# Mutating a minibinder against a Planctomycetales protein

The target is the carboxypeptidase regulatory-like domain-containing protein from Planctomycetales bacterium.

Target sequence: MKSLHLMLPLSFCALLALGCGPSGPKTYTASGAVTFDGQPVESGEIIFRAADGAAASWEGKIEGGKYSLQATAGAKRVEITARRQTASPAAADSGEPAIQFESYIPEQYNEKSTLTAEVSADGDNVFDFNLTP

Starting binder sequence: GEAGLREFYRREVRRYQRLQRAVAANIRQQQRELRRSRSFLDRRTIESPLRILFAHYDGYGFMIAVYANQ

Folding the sequences together gives this model.
Amino acid sequence: MKSLHLMLPLSFCALLALGCGPSGPKTYTASGAVTFDGQPVESGEIIFRAADGAAASWEGKIEGGKYSLQATAGAKRVEITARRQTASPAAADSGEPAIQFESYIPEQYNEKSTLTAEVSADGDNVFDFNLTP
Amino acid sequence: GEAGLREFYRREVRRYQRLQRAVAANIRQQQRELRRSRSFLDRRTIESPLRILFAHYDGYGFMIAVYANQ
């Protein structure tokens, strides 16, 4: 039955070769680096929103100061948010500060963001975001 | 001596209680922020922090029990 297995994969590949792309709108990889105050954002979230009034959005994780996501072509409004570990002052006199987390990306880069990216069908779509306090 | 050891255990209980209270306060703060958030992505940034905070809360509770039973 090896010939049947070979025919099955070949037929599947042939159908894929003749098929058009997926039925939805074409997407492109957008990627880049994210820093805050000169330091990589070690763990966070980034979203590209359509800037043309549509409700469409595309999201990615920021890991090790880098992100990658798929988005349609066109102008995007970009939002970035992250949390980081810090030390609680409430237990500082115990000789070991308690673990604490905080959101640390200012609202001007998320809720009130004016960050943009123009996703192009024929560009490399690398967008770096070097954020400041 | 015995008095010195009891003082050490009492000090450790107080220390872990302070650490646990501080973590509990931050857990409540994160939960309040989650309830106010309308963003799916903002909610995703809180999941790992909460998991870590609860793990520390439980660990401190275990240490309190260990030293309180000495």

All structures here are computed, so every effect on binding is a prediction rather than a measurement.

## 1. Isoleucine 52 to glutamate

Ile52, in the binder's second helix, rests against the target's Phe101. With glutamate there, the mutant is predicted to bind much more weakly than the starting sequence, which remains the working design.

No reliable bound arrangement emerges, so the new contacts are unknown. A carboxylate is probably a poor replacement for a hydrocarbon beside an aromatic ring, since it must shed water without gaining a charged partner.

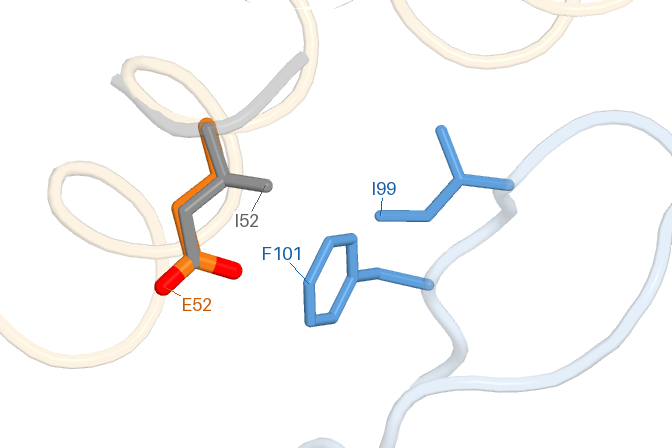
Isoleucine 52 to glutamate, overlaid on the earlier pose, with the old side chain gray, the new one orange and target Ile99 and Phe101 blue. Throughout, dashed lines are the polar contacts of just the one model drawn; a bond that most other predictions lack is treated as absent in the text.

## 2. Arginine 15 to glutamine

Arg15, in the binder's first helix, touches Ser94 and forms a salt bridge with Glu96, both in a target loop. This mutant is also predicted to bind far more weakly, and is dropped.

Its position on the target is uncertain. Glutamine is shorter and uncharged, which may leave it less able to hold this acidic loop.

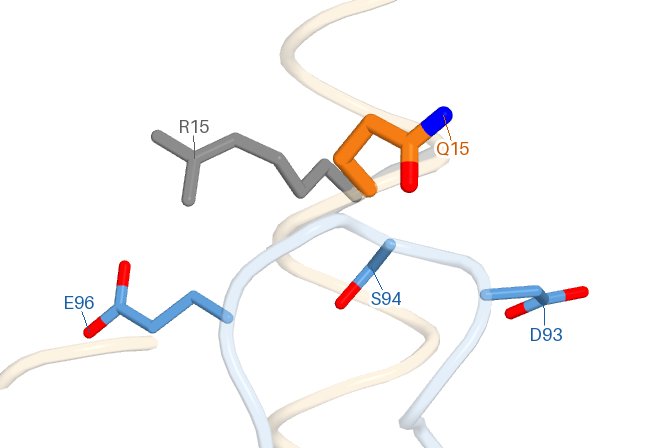
Arginine 15 to glutamine, overlaid on the earlier pose near target Asp93, Ser94 and Glu96.

## 3. Proline 49 to glutamate

The binder's Pro49 lies within the second helix, against target Arg83 and Phe101. The glutamate mutant is predicted to bind much more tightly and becomes the working design.

Glu49 keeps that packing and adds a salt bridge to Arg83, while binder Asp42 loses its own bridge to that arginine. Elsewhere, the backbone of binder Arg38 gains a hydrogen bond to target Arg49. A well-placed negative charge is the likely benefit, though removing a proline from a helix may help too.

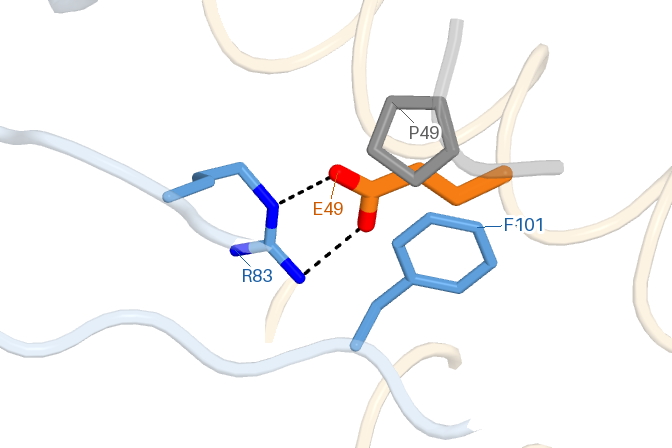
Proline 49 to glutamate, with target Arg83 and Phe101.

## 4. Glutamate 49 to tyrosine

Tyrosine now replaces the binder glutamate that pairs with target Arg83 and lies against Phe101. Predicted binding is much weaker, so Glu49 stays.

Tyr49 touches both target residues but cannot form the salt bridge. Binder Asp42 pairs with Arg83 again, apparently without making up the loss, which suggests that the position of the charge matters.

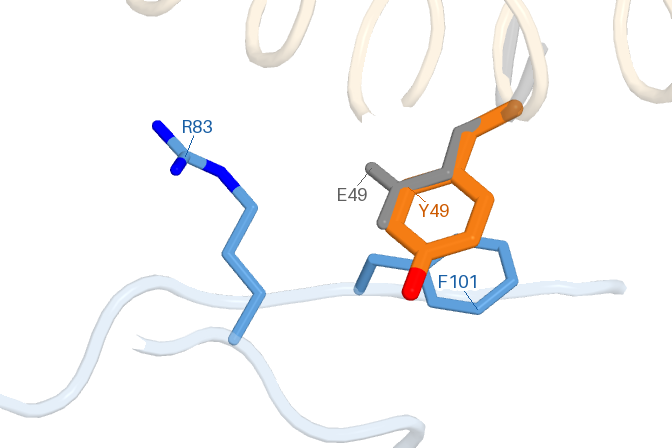
Glutamate 49 to tyrosine, beside target Arg83 and Phe101.

## 5. Arginine 15 to glutamine and glutamate 33 to histidine

Both positions are in the binder's first helix. Arg15 now touches target Ser94 and hydrogen-bonds to its backbone, while Glu33 forms a salt bridge with target Arg83. The double mutant is predicted to bind far more weakly, and neither change is kept.

The modeled complex is too uncertain to read. Each mutation removes a charge that complements the nearby target surface, but their effects cannot be separated here.

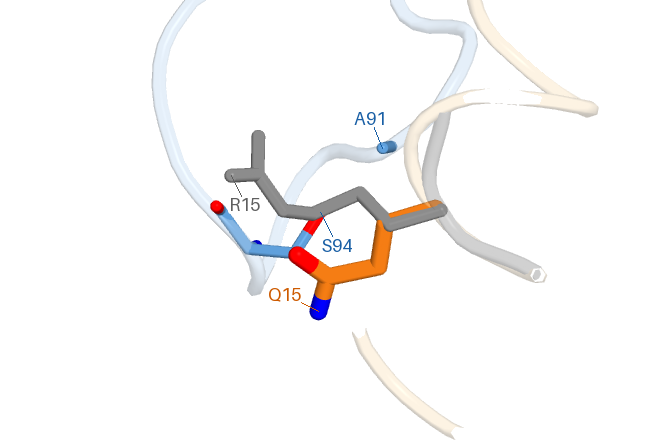
Arginine 15 to glutamine in the double mutant, overlaid on the earlier pose near target Ala91 and Ser94.

## 6. Arginine 15 to glutamine

This time binder Arg15, with its hold on target Ser94, changes alone in the design carrying Glu49. The mutant is predicted to bind much more weakly, so arginine stays.

Gln15 finds no consistent partner. Binder Leu19 also loses target Ala98, and binder Arg38 loses its backbone hydrogen bond to target Arg49. This mutation is thus costly without any change at position 33, plausibly because the acidic loop favors a long, positive side chain.

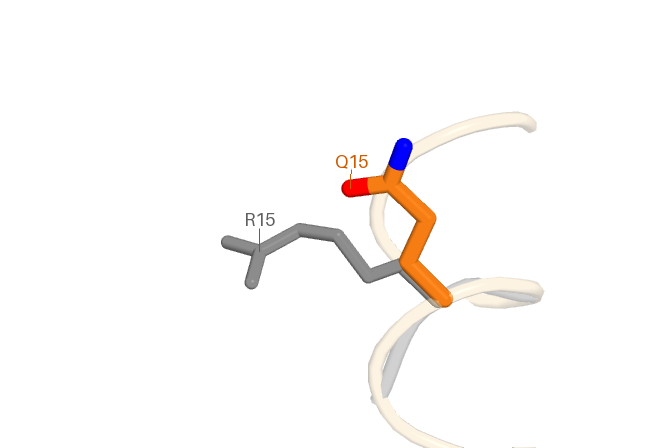
Arginine 15 to glutamine, with the old binder overlaid on the new pose and no target residue near enough to draw.

## 7. Alanine 22 to glutamine and leucine 41 to glutamate

Binder Ala22, in the first helix, only grazes target Ser88, Ala90 and Ala98. Leu41, in the second, lies across target Glu45, Glu59, Gly60 and Lys61, and its backbone hydrogen-bonds to Glu59. Together the mutations give far weaker predicted binding and are discarded.

There is no trustworthy pose to inspect. Glu41 could be repelled by the target's glutamates, or Gln22 could crowd a spot that suits alanine.

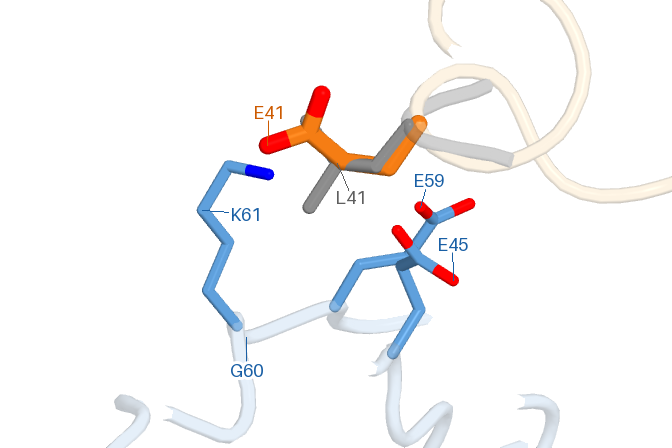
Leucine 41 to glutamate, overlaid on the earlier pose with target Glu45, Glu59, Gly60 and Lys61.

## 8. Aspartate 42 to threonine

Asp42, early in the binder's second helix, sits close to another negative charge, target Glu45. The threonine mutant is predicted to bind more tightly and becomes the working design.

Thr42 hydrogen-bonds to target Thr81. The gain probably comes from relieving charge repulsion while retaining a polar group that can bond to the target.

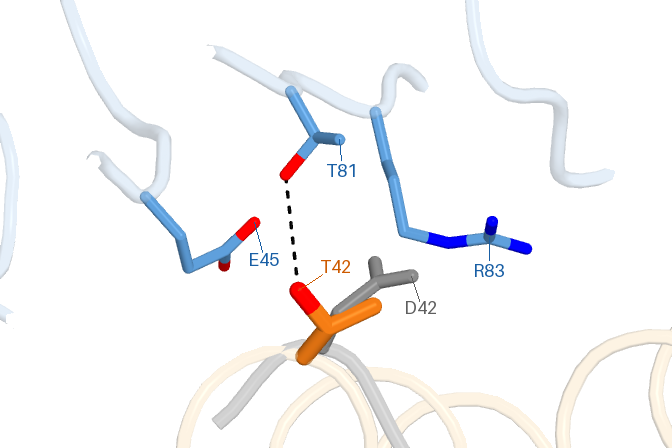
Aspartate 42 to threonine, with target Glu45, Thr81 and Arg83.

## 9. Glutamine 30 to asparagine and glutamate 49 to aspartate

Both binder side chains shorten by a carbon. Gln30, in the first helix, hydrogen-bonds to target Arg83 and the Phe101 backbone, while Glu49 touches both and pairs with the arginine. Predicted binding is about the same, and the working design is unchanged.

Asn30 keeps those hydrogen bonds and also reaches target Gln100. Asp49 retains the salt bridge and the Phe101 contact. For this pair, preserving the chemistry seems to matter more than length.

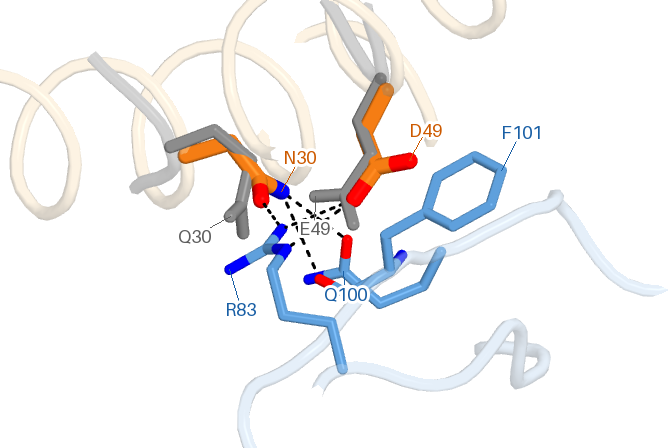
Glutamine 30 to asparagine and glutamate 49 to aspartate, with target Arg83, Gln100 and Phe101.

## 10. Isoleucine 46 to glutamine

Ile46, in the binder's second helix, leans on target Arg83. The mutant is predicted to bind more weakly and is set aside.

Gln46 still touches Arg83, so the local contact does not explain the result. However, binder Asn26 and Gln30 lose their hydrogen bonds to the target's Phe101 backbone, with Asn26 switching to the Ile99 backbone. Isoleucine may help seat the binder so that those bonds can form.

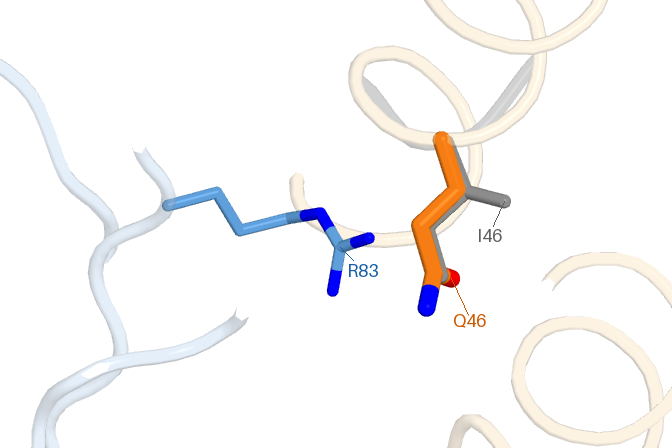
Isoleucine 46 to glutamine, beside target Arg83.

## 11. Threonine 42 to tyrosine

Binder Thr42, which hydrogen-bonds to target Thr81, gives way to a large aromatic residue. The mutant is predicted to bind about as tightly as before, so threonine stays.

Tyr42 lies against target Glu45, Thr81 and Arg83 and hydrogen-bonds to the arginine, while binder Arg15 and Leu19 give up interactions with target Ser94. The position seems to accept neutral, hydroxyl-bearing side chains of quite different sizes.

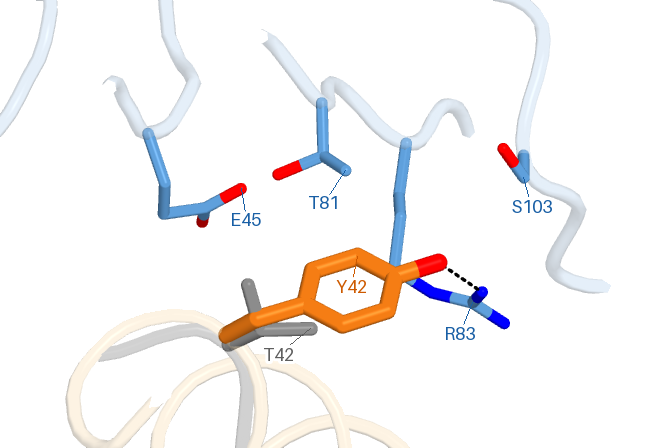
Threonine 42 to tyrosine, with target Glu45, Thr81, Arg83 and Ser103.

## 12. Arginine 38 to glutamine

Arg38 sits in the loop between the binder's helices. Its backbone hydrogen-bonds to target Arg49, with the positive side chains close together. With glutamine, the binder is predicted to bind more weakly, so Arg38 is retained.

Gln38 only brushes target Arg49 and Glu59, and the backbone bond is gone. Arginine may help position the binder's loop, a benefit that would outweigh the apparent repulsion.

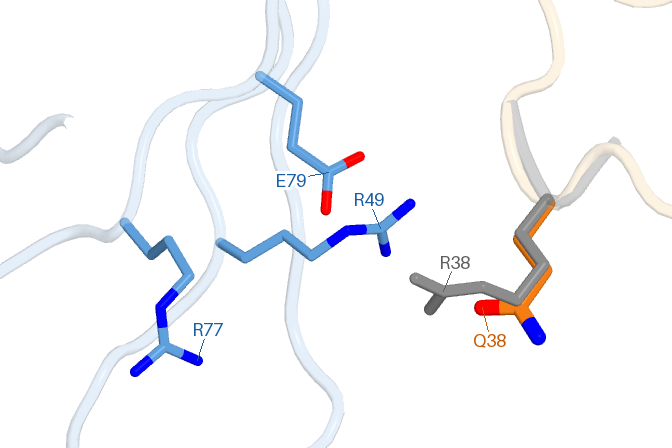
Arginine 38 to glutamine, with target Arg49, Arg77 and Glu79.

## 13. Serine 39 to histidine and histidine 56 to serine

Ser39, in the binder's loop, touches target Ile47 and hydrogen-bonds to Glu59. His56, in the second helix, rests on target Ile99. Much weaker binding is predicted for the pair, which is not carried forward.

His39 still touches Ile47 but bonds to target Glu79 instead, and Ser56 scarcely reaches Ile99. Binder Asn26 and Gln30 again lose their bonds to the target's Phe101 backbone. Either mutation, or both, could be responsible.

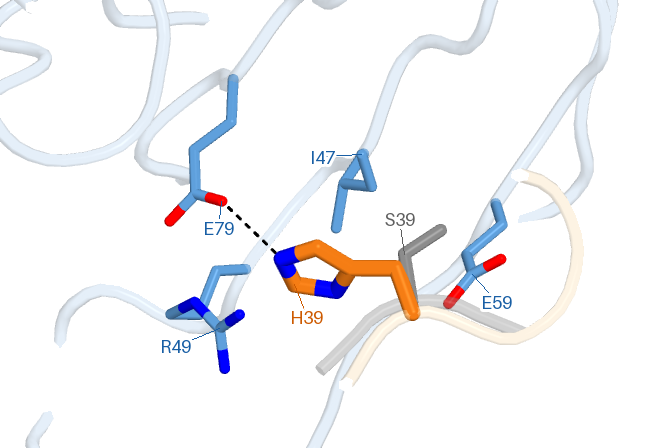
Serine 39 to histidine, with target Ile47, Arg49, Glu59 and Glu79.

## 14. Leucine 19 to lysine and glutamine 30 to valine

In the binder's first helix, Leu19 contacts target Ser94, Pro97 and Ala98, while Gln30 hydrogen-bonds to target Arg83 and the Phe101 backbone. This mutant is predicted to bind more tightly, and both mutations enter the working design.

Lys19 hydrogen-bonds to the backbone of target Glu96, whereas Val30 makes only glancing contact with Arg83 and Phe101. Lysine plausibly suits the acidic loop, but neither mutation is tested alone, so the credit belongs to the pair. Gln30's hydrogen bonds appear dispensable in this setting.

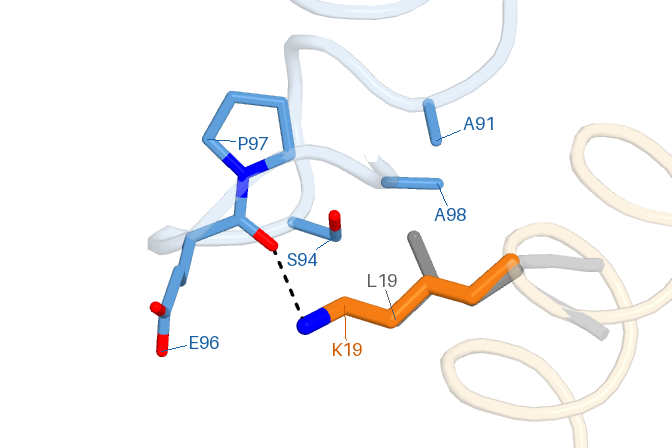
Leucine 19 to lysine, with target Ala91, Ser94, Glu96, Pro97 and Ala98.

## 15. Asparagine 26 to valine

Asn26, in the binder's first helix, touches target Gln100 and hydrogen-bonds to the Phe101 backbone. The valine mutant is predicted to bind far more weakly and is dropped.

Val26 preserves the Gln100 contact, but its side chain cannot hydrogen-bond. Binder Lys19 also loses its bond to target Glu96. The asparagine amide probably pins this helix to the target strand.

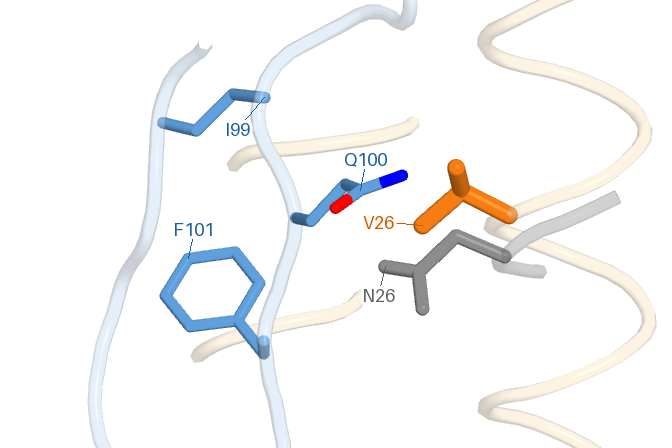
Asparagine 26 to valine, with target Ile99, Gln100 and Phe101.

## 16. Glutamate 49 to isoleucine

A branched hydrocarbon replaces binder Glu49, which touches target Phe101 and pairs with Arg83. Predicted binding weakens sharply, and glutamate stays.

Ile49 contacts both residues without the salt bridge, and binder Arg38 loses its hold on target Arg49. Proline, tyrosine and isoleucine all provide packing here, yet all fall well short of glutamate, pointing to negative charge as the key property.

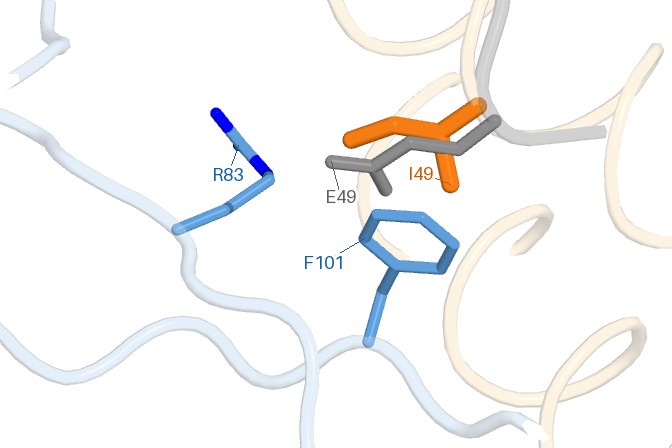
Glutamate 49 to isoleucine, beside target Arg83 and Phe101.

## 17. Leucine 41 to phenylalanine and leucine 53 to histidine

In the binder's second helix, Leu41 covers target Glu45, Glu59, Gly60 and Lys61, while Leu53 sits against target Ile99 and Phe101. The double mutant is predicted to bind much more weakly, so both leucines remain.

Phe41 keeps the same partners, including the backbone bond to Glu59, but His53 loses Ile99. Binder Lys19 and Asn26 also lose their hydrogen bonds to the target. A polar histidine may suit the hydrophobic patch poorly, although the bulkier Phe41 could contribute.

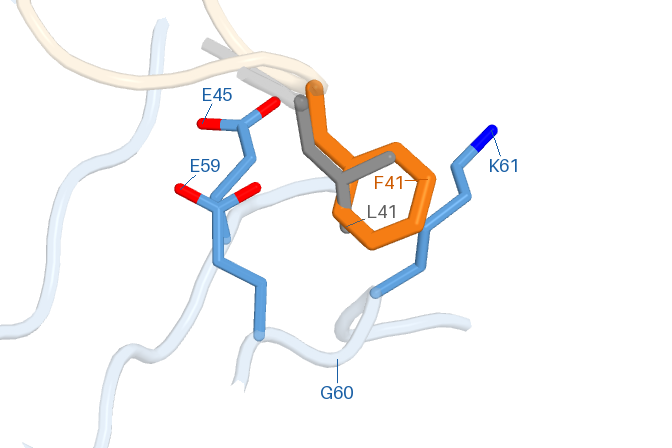
Leucine 41 to phenylalanine, with target Glu45, Glu59, Gly60 and Lys61.

## The final design and what the target favors

The best design overall is mutant 14, which is predicted to bind much more tightly than the start. It carries leucine 19 to lysine, glutamine 30 to valine, aspartate 42 to threonine and proline 49 to glutamate.

Final binder sequence: GEAGLREFYRREVRRYQRKQRAVAANIRQVQRELRRSRSFLTRRTIESELRILFAHYDGYGFMIAVYANQ

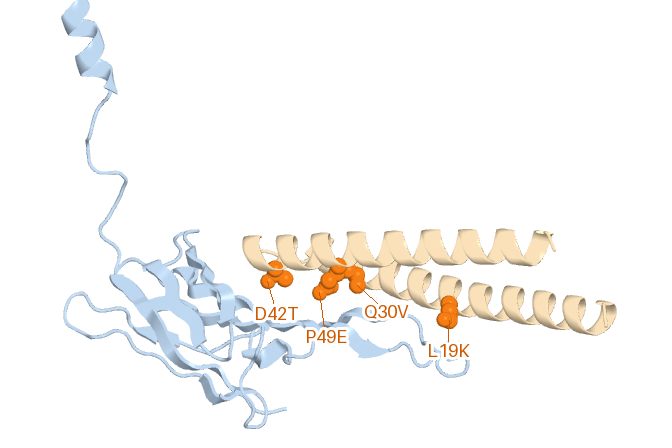
The whole final complex, with the target pale blue, the binder pale orange and side chains that differ from the start as orange spheres.

The predictions favor an acidic residue at binder position 49, paired with target Arg83 and touching Phe101. Binder Glu33 and Ile46 engage the same arginine. Nearby, the target's Ile99 and Phe101 appear to want hydrophobic cover from binder Ile52 and Leu53, with His56 alongside, while the Phe101 backbone favors a hydrogen-bonding partner such as binder Asn26.

Toward the target's acidic loop, the favored binder face is positive: Arg15, Arg18 (paired with target Asp93) and Lys19, the last tested only together with Val30. Around the turn between the helices, the preferred design keeps Arg38, Ser39 and Leu41 and has a neutral hydrogen-bonding residue at position 42.

The predictions argue against acids facing target Glu45 or replacing binder Ile52, against glutamine at binder positions 15, 38 and 46, and against trading the polar interactions at binder positions 26 and 49 for packing alone.